Target, a DUF1349 domain-containing protein: MFKRRLGADFFNDPAGNHIKKSAPFLYTTVSESFELIAQVDVEMITQYDSGCLMLMEDELNWAKLCFEYDGEVPTIVSVVTRDGWSDDCNSVEVVVSKPYLKISKVKNCVSFFYSEDGETWKLIRYFGMKTSEKCKAGIVAQSPIGSGNTVHFTDVVLANPDVKTRF

Starting minibinder, 68 residues: MRRLRLSADIKQNRDADDPELIRRHADIDDDDKIAIVADDGEEVVKGDPDIIIIRNGGNLIIIRVILQ

Structure prediction before any mutation:
Amino acid sequence: MFKRRLGADFFNDPAGNHIKKSAPFLYTTVSESFELIAQVDVEMITQYDSGCLMLMEDELNWAKLCFEYDGEVPTIVSVVTRDGWSDDCNSVEVVVSKPYLKISKVKNCVSFFYSEDGETWKLIRYFGMKTSEKCKAGIVAQSPIGSGNTVHFTDVVLANPDVKTRF
Amino acid sequence: MRRLRLSADIKQNRDADDPELIRRHADIDDDDKIAIVADDGEEVVKGDPDIIIIRNGGNLIIIRVILQ
Repeated sequence: MFKRRLGADFFNDPAGNHIKKSAPFLYTTVSESFELIAQVDVEMITQYDSGCLMLMEDELNWAKLCFEYDGEVPTIVSVVTRDGWSDDCNSVEVVVSKPYLKISKVKNCVSFFYSEDGETWKLIRYFGMKTSEKCKAGIVAQSPIGSGNTVHFTDVVLANPDVKTRF
Repeated sequence: MRRLRLSADIKQNRDADDPELIRRHADIDDDDKIAIVADDGEEVVKGDPDIIIIRNGGNLIIIRVILQ
């Protein structure tokens, strides 16, 4: 039997059940199209300590883009959860201390990006997600198995998307 | 949707024994709406400046927001 993570985390329950130990999530309501960018600086003490951008339609339908400590190196990780089923995406090592993350949504098309300098963006993930007027987007700090951390989000910008964004 | 720009620090610490219990949602009633998701028994203290303190049992969460 797979053990559930304890601590501050957004739940990854494959059965769709929410685990009571949620992570702090600072959010606002967003339209079907938006762009969310932040520079993220994560105190990485324990494996899975992370800072994330997140969009959440509801507790069973959400996606997050994380700057995360894998226990050895900082990495980019993404998770897409649909009807309670989570799909984790492996990522690459991050060599800068304060990377930029971007979520871009144009109607049903969502793109996750990472940047070392805030100017050149690398596509991490492209997927579909339908949302309603209740959809939330914002920032998350996680310490799933640790005793906590501090995450600094600077230059958090929520705006209309660039209409020329392909994919 | 209006442009929103801010910086925020989110600090959490689960080692605090019996921290003060403060429960509240921070909510701005327009396109700048910001809210905190918190568990049962959590309280939000709206301090000056824009600092939000949430306690949930042994979990203390401090969020500092600087709107621009």

The site centred on the target segment from Asn149 to Leu158, which paired with the binder's first strand through backbone hydrogen bonds. Beside it lay a hydrophobic patch formed by target Pro24, Ile139, Ala141 and Phe153, while the binder's third strand met target Tyr27. None of these binders was made or assayed; all structures and binding effects are predictions.

Each mutant carried replacements in the binder and was compared with the template, the best design at that point.

## Mutant 1

Under Leu6Lys/Ala35Ile/Ile61Gln, interaction with the target was predicted to be strongly disfavoured. The original residues had packed against target Val156, Tyr27 and Pro24, respectively, and the mutant had no reliable pose. Placing polar groups against valine and proline may have contributed.

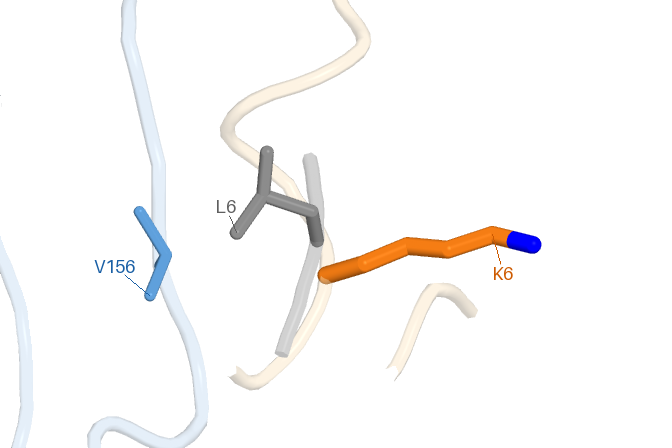
Leu6Lys beside target Val156, with the old side chain gray, the new one orange and the target blue. Only one of the repeated predictions is pictured each time, with dashes for its possible hydrogen bonds; the description keeps to bonds found in a majority of the models.

## Mutant 2

For predicted binding, Arg5Lys/Ile10Thr/Val37Gln was highly detrimental. Binder Arg5 had formed a salt bridge with target Asp155, binder Ile10 had covered the hydrophobic patch, and binder Val37 had touched target Tyr27. No dependable complex emerged, perhaps partly because the smaller, polar threonine suited the patch poorly.

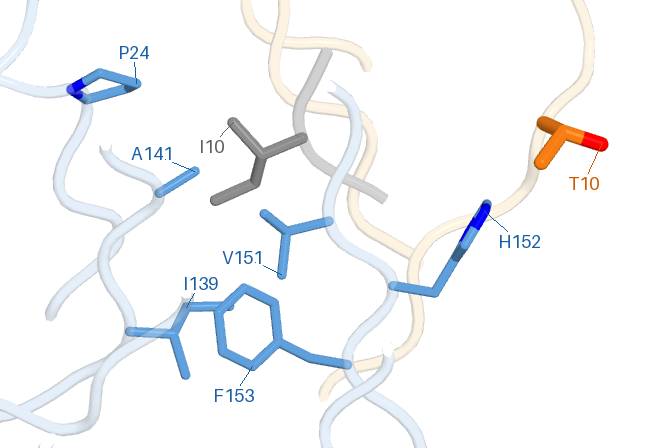
Ile10Thr overlaid on the template pose, near target Pro24, Ile139, Ala141 and Phe153.

## Mutant 3

Mutant Leu4Thr/Arg14Val/Lys33Glu/Ile34Leu showed diminished computed binding. Binder Leu4 had rested on target Thr28 and Leu158, and binder Arg14 had hydrogen-bonded to the target loop around Ser147. The other two positions had met target Thr28 and Leu26. The new pose was too uncertain to suggest a cause.

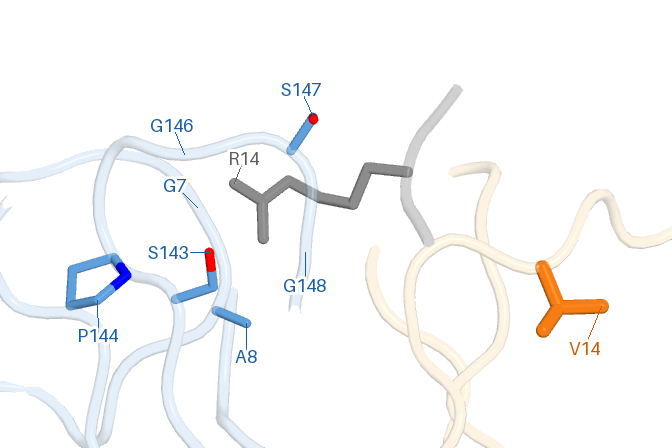
Arg14Val overlaid on the template pose, near target Gly7, Ser143, Gly146 and Ser147.

## Mutant 4

With Met1Gln/Leu6Met/Gln12Asn in place, the binder was predicted to underperform the template. Its placement was unresolved. Binder Met1 and Leu6 had made nonpolar contacts, including target Leu158 and Val156, respectively. Binder Gln12 had hydrogen-bonded to the backbone of target Ala141, which the shorter asparagine might not reach.

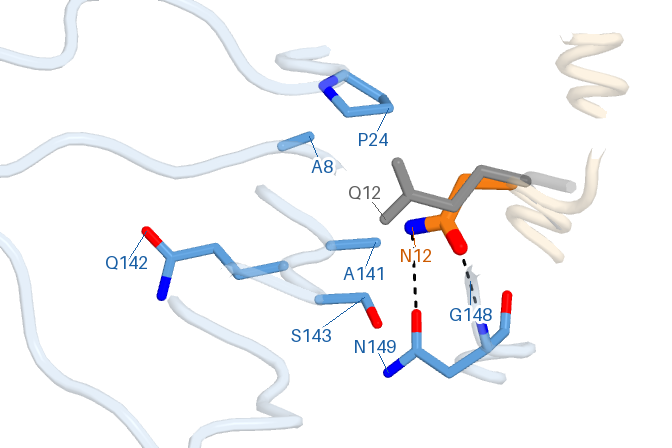
Gln12Asn with target Pro24, Ala141 and Asn149.

## Mutant 5

Under Leu4Ile/Arg14Pro/Arg23Glu, the modelled interaction was favoured, and this mutant became the template. Binder Ile4, still aliphatic, kept the packing and backbone bond to target Leu158. Binder Pro14 gave up the arginine's loop contacts, and position 23 remained off the interface. The pose shifted, bringing binder Lys11 onto target Thr150 and binder Asn13 to target Ser147, while contacts with target residues 26 to 28 were lost. No single replacement could be credited.

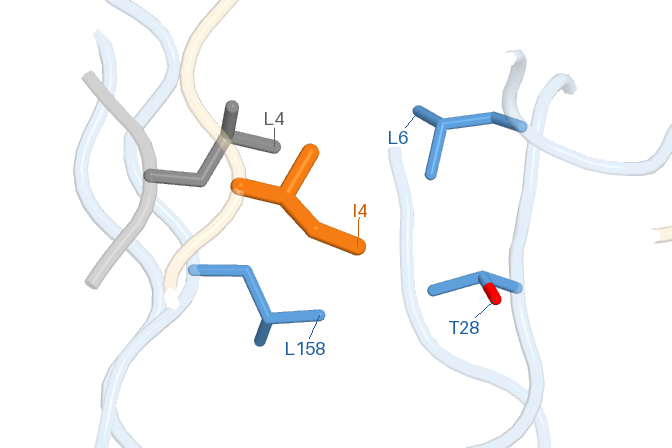
Leu4Ile with target Leu6, Thr28 and Leu158.

## Mutant 6

Asp18Lys was predicted to be very detrimental to binding. Binder Asp18, in a loop, had no persistent target contact, yet reversing its charge left this template without a credible pose. The contacts did not explain this.

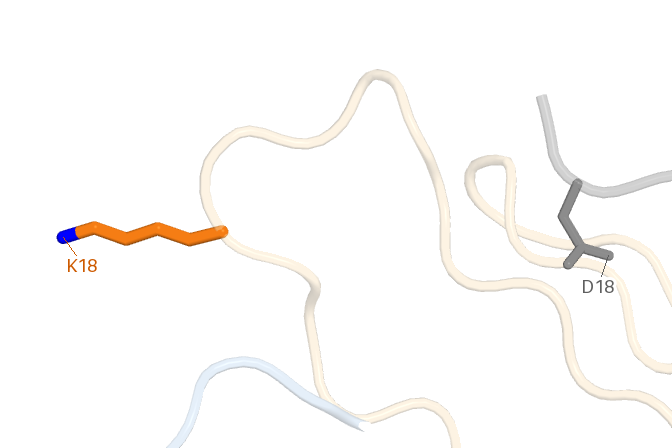
Asp18Lys overlaid on the template pose, with no target residue close enough to draw.

## Mutant 7

In mutant Ile4Tyr/Glu42Met/Arg55Lys, expected binding was greatly diminished. Of the replaced residues, only Ile4 had steadily engaged the target, at Leu158. A bulky tyrosine may have disturbed strand pairing there, although no trustworthy pose was available to show it.

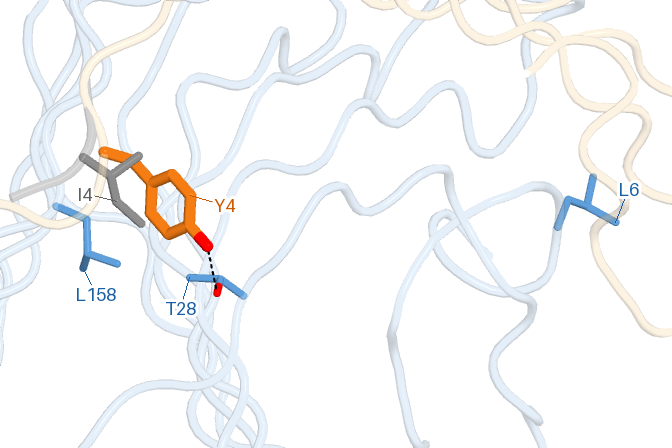
Ile4Tyr with target Leu6, Thr28 and Leu158.

## Mutant 8

Carrying Ser7Arg/Ala8Val/Asp50Glu, the binder fell short of the template in predicted binding. Binder Ser7 had hydrogen-bonded to the backbone of target Asp155, whereas arginine only grazed target Phe153. Binder Val8 kept its backbone bond and added packing on target Leu26 and Ile139; position 50 stayed uninvolved. The pose moved and binder Leu6 lost its packing on target Val156, so the losses may have outweighed the added burial.

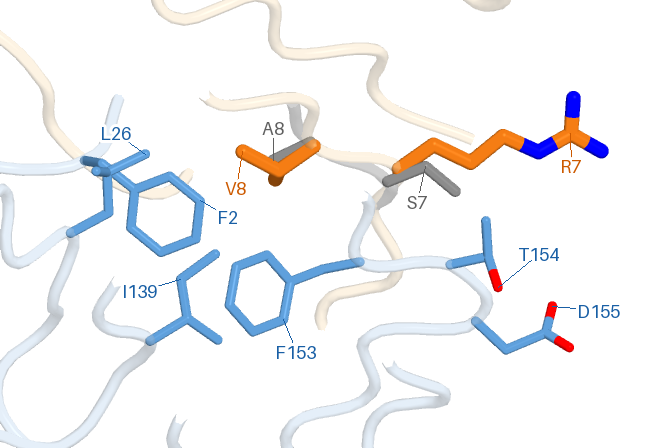
Ala8Val and Ser7Arg with target Leu26, Ile139, Phe153 and Asp155.

## Mutant 9

Under Ser7His/Asp17Gly/Glu20Asp/Arg24Ile, interaction was computed to be favoured, giving a new template. In a shifted pose, binder His7 lay against target Thr154 and hydrogen-bonded to the backbone of target Phe153 instead of Asp155. Binder Ile24 reached target Leu26, where arginine had made no lasting contact. Positions 17 and 20 stayed off the interface, so the added packing was a plausible but untested explanation.

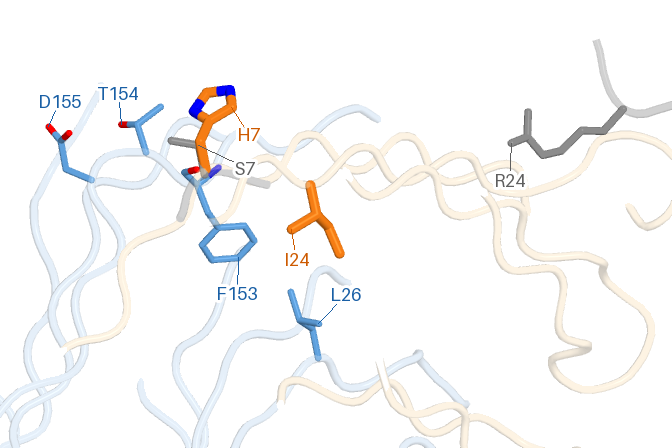
Ser7His and Arg24Ile with target Leu26, Phe153, Thr154 and Asp155.

## Mutant 10

For modelled binding, Met1Arg/Arg3Leu/His7Phe/Ile10Asn was severely detrimental. No convincing pose remained. Binder Met1 had touched target Asn160, and binder Arg3 had only brushed the surface. Phenylalanine could not reproduce the histidine's side-chain hydrogen bond, and asparagine put an amide where isoleucine had covered target Ala141 and Phe153; either could have been costly.

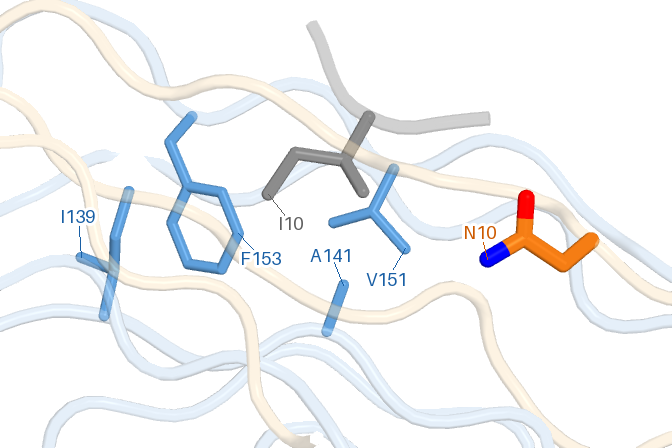
Ile10Asn overlaid on the template pose, near target Ile139, Ala141, Val151 and Phe153.

## Mutant 11

Mutant Arg2Phe/Ile34Pro/Asn56Phe had sharply diminished predicted binding. Binder Arg2 had hydrogen-bonded to target Thr28 and Thr29, while binder Ile34 and Asn56 had leaned on target Leu26 and Pro24. The mutant could not be placed reliably, possibly because it lacked the arginine's donors or because proline distorted its loop.

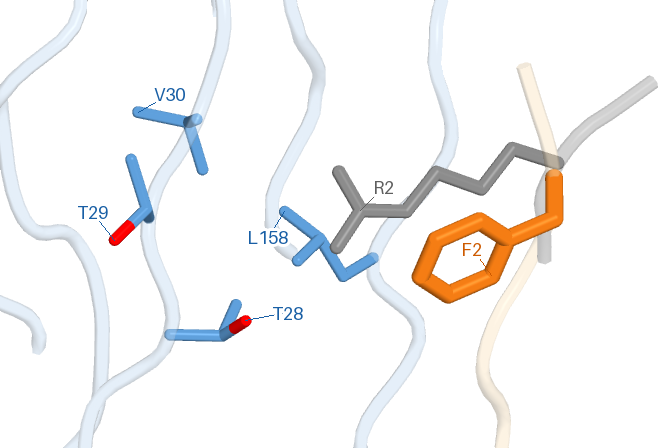
Arg2Phe with target Thr28, Thr29, Val30 and Leu158.

## Mutant 12

With His25Lys in place, the binder was expected to underperform the template by a wide margin. Neither side chain engaged the target steadily. Binder Glu42 lost target Tyr27 and binder Ile61 lost target Pro24, although binder Met1 and Ile10 gained packing. The effect appeared indirect, and these mixed changes did not explain its size.

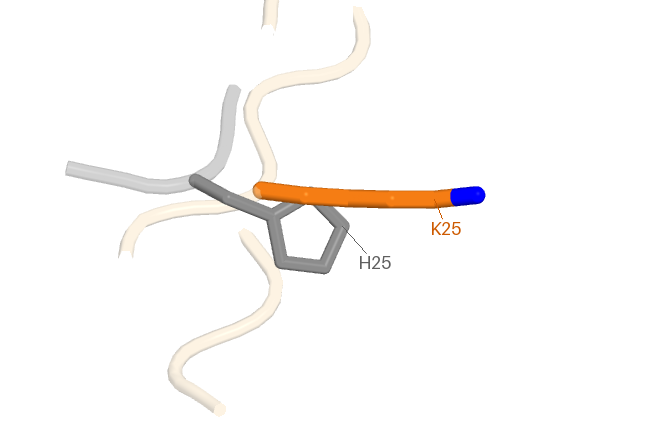
His25Lys, with no target residue close enough to draw.

## Mutant 13

Under Asp18Lys/Leu21Phe/His25Lys, the predicted interaction was favoured, and all three replacements were carried forward. None of these positions held a target contact before or after. Elsewhere, binder residues 2 to 4 gained contacts with target Val157 and Leu158, while packing on target Ala141 and Gly148 was reduced. Each lysine had been unfavourable alone, Asp18Lys on an earlier template, so their effects seemed to depend on context. The contribution of Leu21Phe was not isolated.

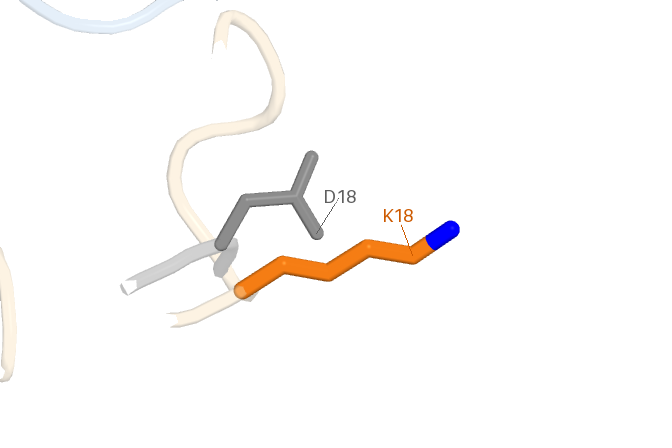
Asp18Lys, with no target residue within drawing range.

## Mutant 14

For computed binding, Leu60Ile was beneficial, and it joined the template. Neither residue made a steady target contact. Binder Arg2, Arg3 and Gln12 even lost contacts with target Val157, Leu158 and Ala141, respectively, so the interface did not explain the gain. Beta-branched isoleucine may have better suited the binder's sixth strand.

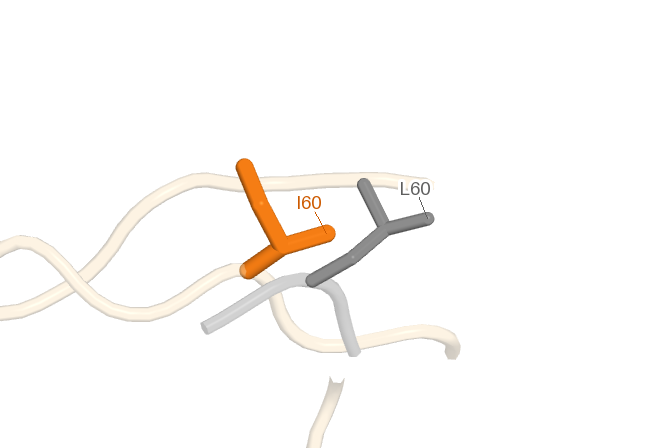
Leu60Ile, with no target residue near enough to show.

## Mutant 15

In mutant Ala8Val/Gln12Ala/Asp30Ser, modelled binding was greatly diminished. Binder Val8 again reached target Leu26 and Ile139. Binder Ala12 packed against target Pro24 and Ala141 but lacked the glutamine's side-chain bond to target Asn149; position 30 remained uninvolved. As the pose shifted, binder Ile4 lost its backbone bond to target Leu158, suggesting that the new packing came at the expense of pairing further along the strand.

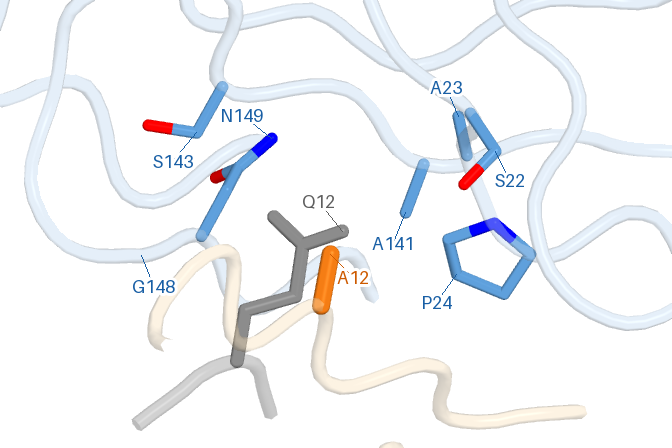
Gln12Ala with target Pro24, Ala141, Gly148 and Asn149.

## Mutant 16

With Ala8Leu/Ile36Leu/Asp39Glu, the binder fell far below the template in predicted binding. Binder Ala8 had paired through its backbone with target Phe153, while binder Ile36 only skimmed the target and Asp39 had no stable contact. No pose was well defined, but leucine at position 8 may have crowded the paired strands.

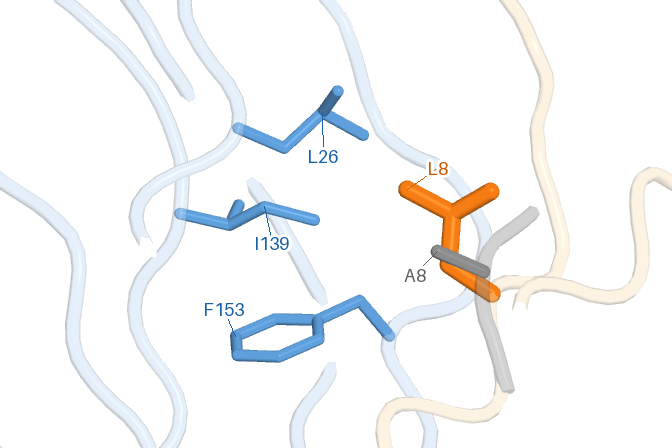
Ala8Leu with target Leu26, Ile139 and Phe153.

## Preferences of the target

The best design was mutant 14, predicted to bind far better than the starting binder. It carried Leu4Ile/Ser7His/Arg14Pro/Asp17Gly/Asp18Lys/Glu20Asp/Leu21Phe/Arg23Glu/Arg24Ile/His25Lys/Leu60Ile.

Final sequence: MRRIRLHADIKQNPDAGKPDFIEIKADIDDDDKIAIVADDGEEVVKGDPDIIIIRNGGNIIIIRVILQ

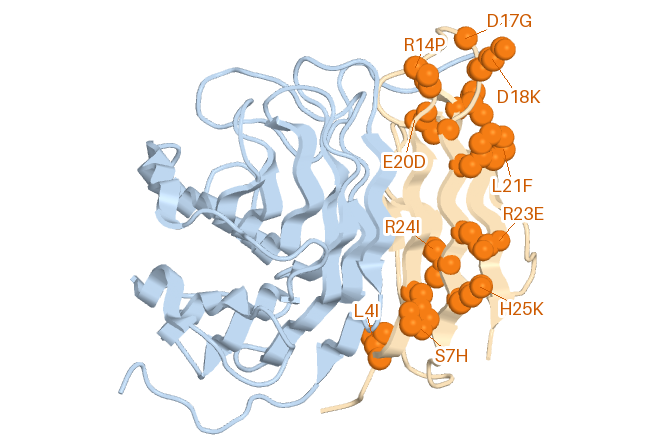
The final complex, with the target pale blue, the binder pale orange and side chains differing from the start as orange spheres.

The predictions favoured a binder that paired with two target strands. Binder positions 4, 6, 8, 10 and 12 made backbone bonds from target Leu158 to Asn149, and binder positions 35 and 37 paired with target Tyr27 and Phe25.

Aliphatic side chains were preferred on the nonpolar surface: binder Ile4 on target Leu158, Leu6 on target Val156 and Leu26, Ile10 on target Ala141 and Phe153, and Ile24 and Ile34 on target Leu26. Hydrogen-bonding side chains complemented them, with binder Arg2, His7, Asp9, Gln12 and Glu42 meeting target Thr28, Asp155, His152, Asn149 and Tyr27, respectively.

The predictions argued against polar residues at binder position 10, lysine or methionine at 6, tyrosine or threonine at 4, and enlarging Ala8, although all these replacements came alongside others. Positions without target contacts also mattered, and their effects were best judged in the template that would carry them.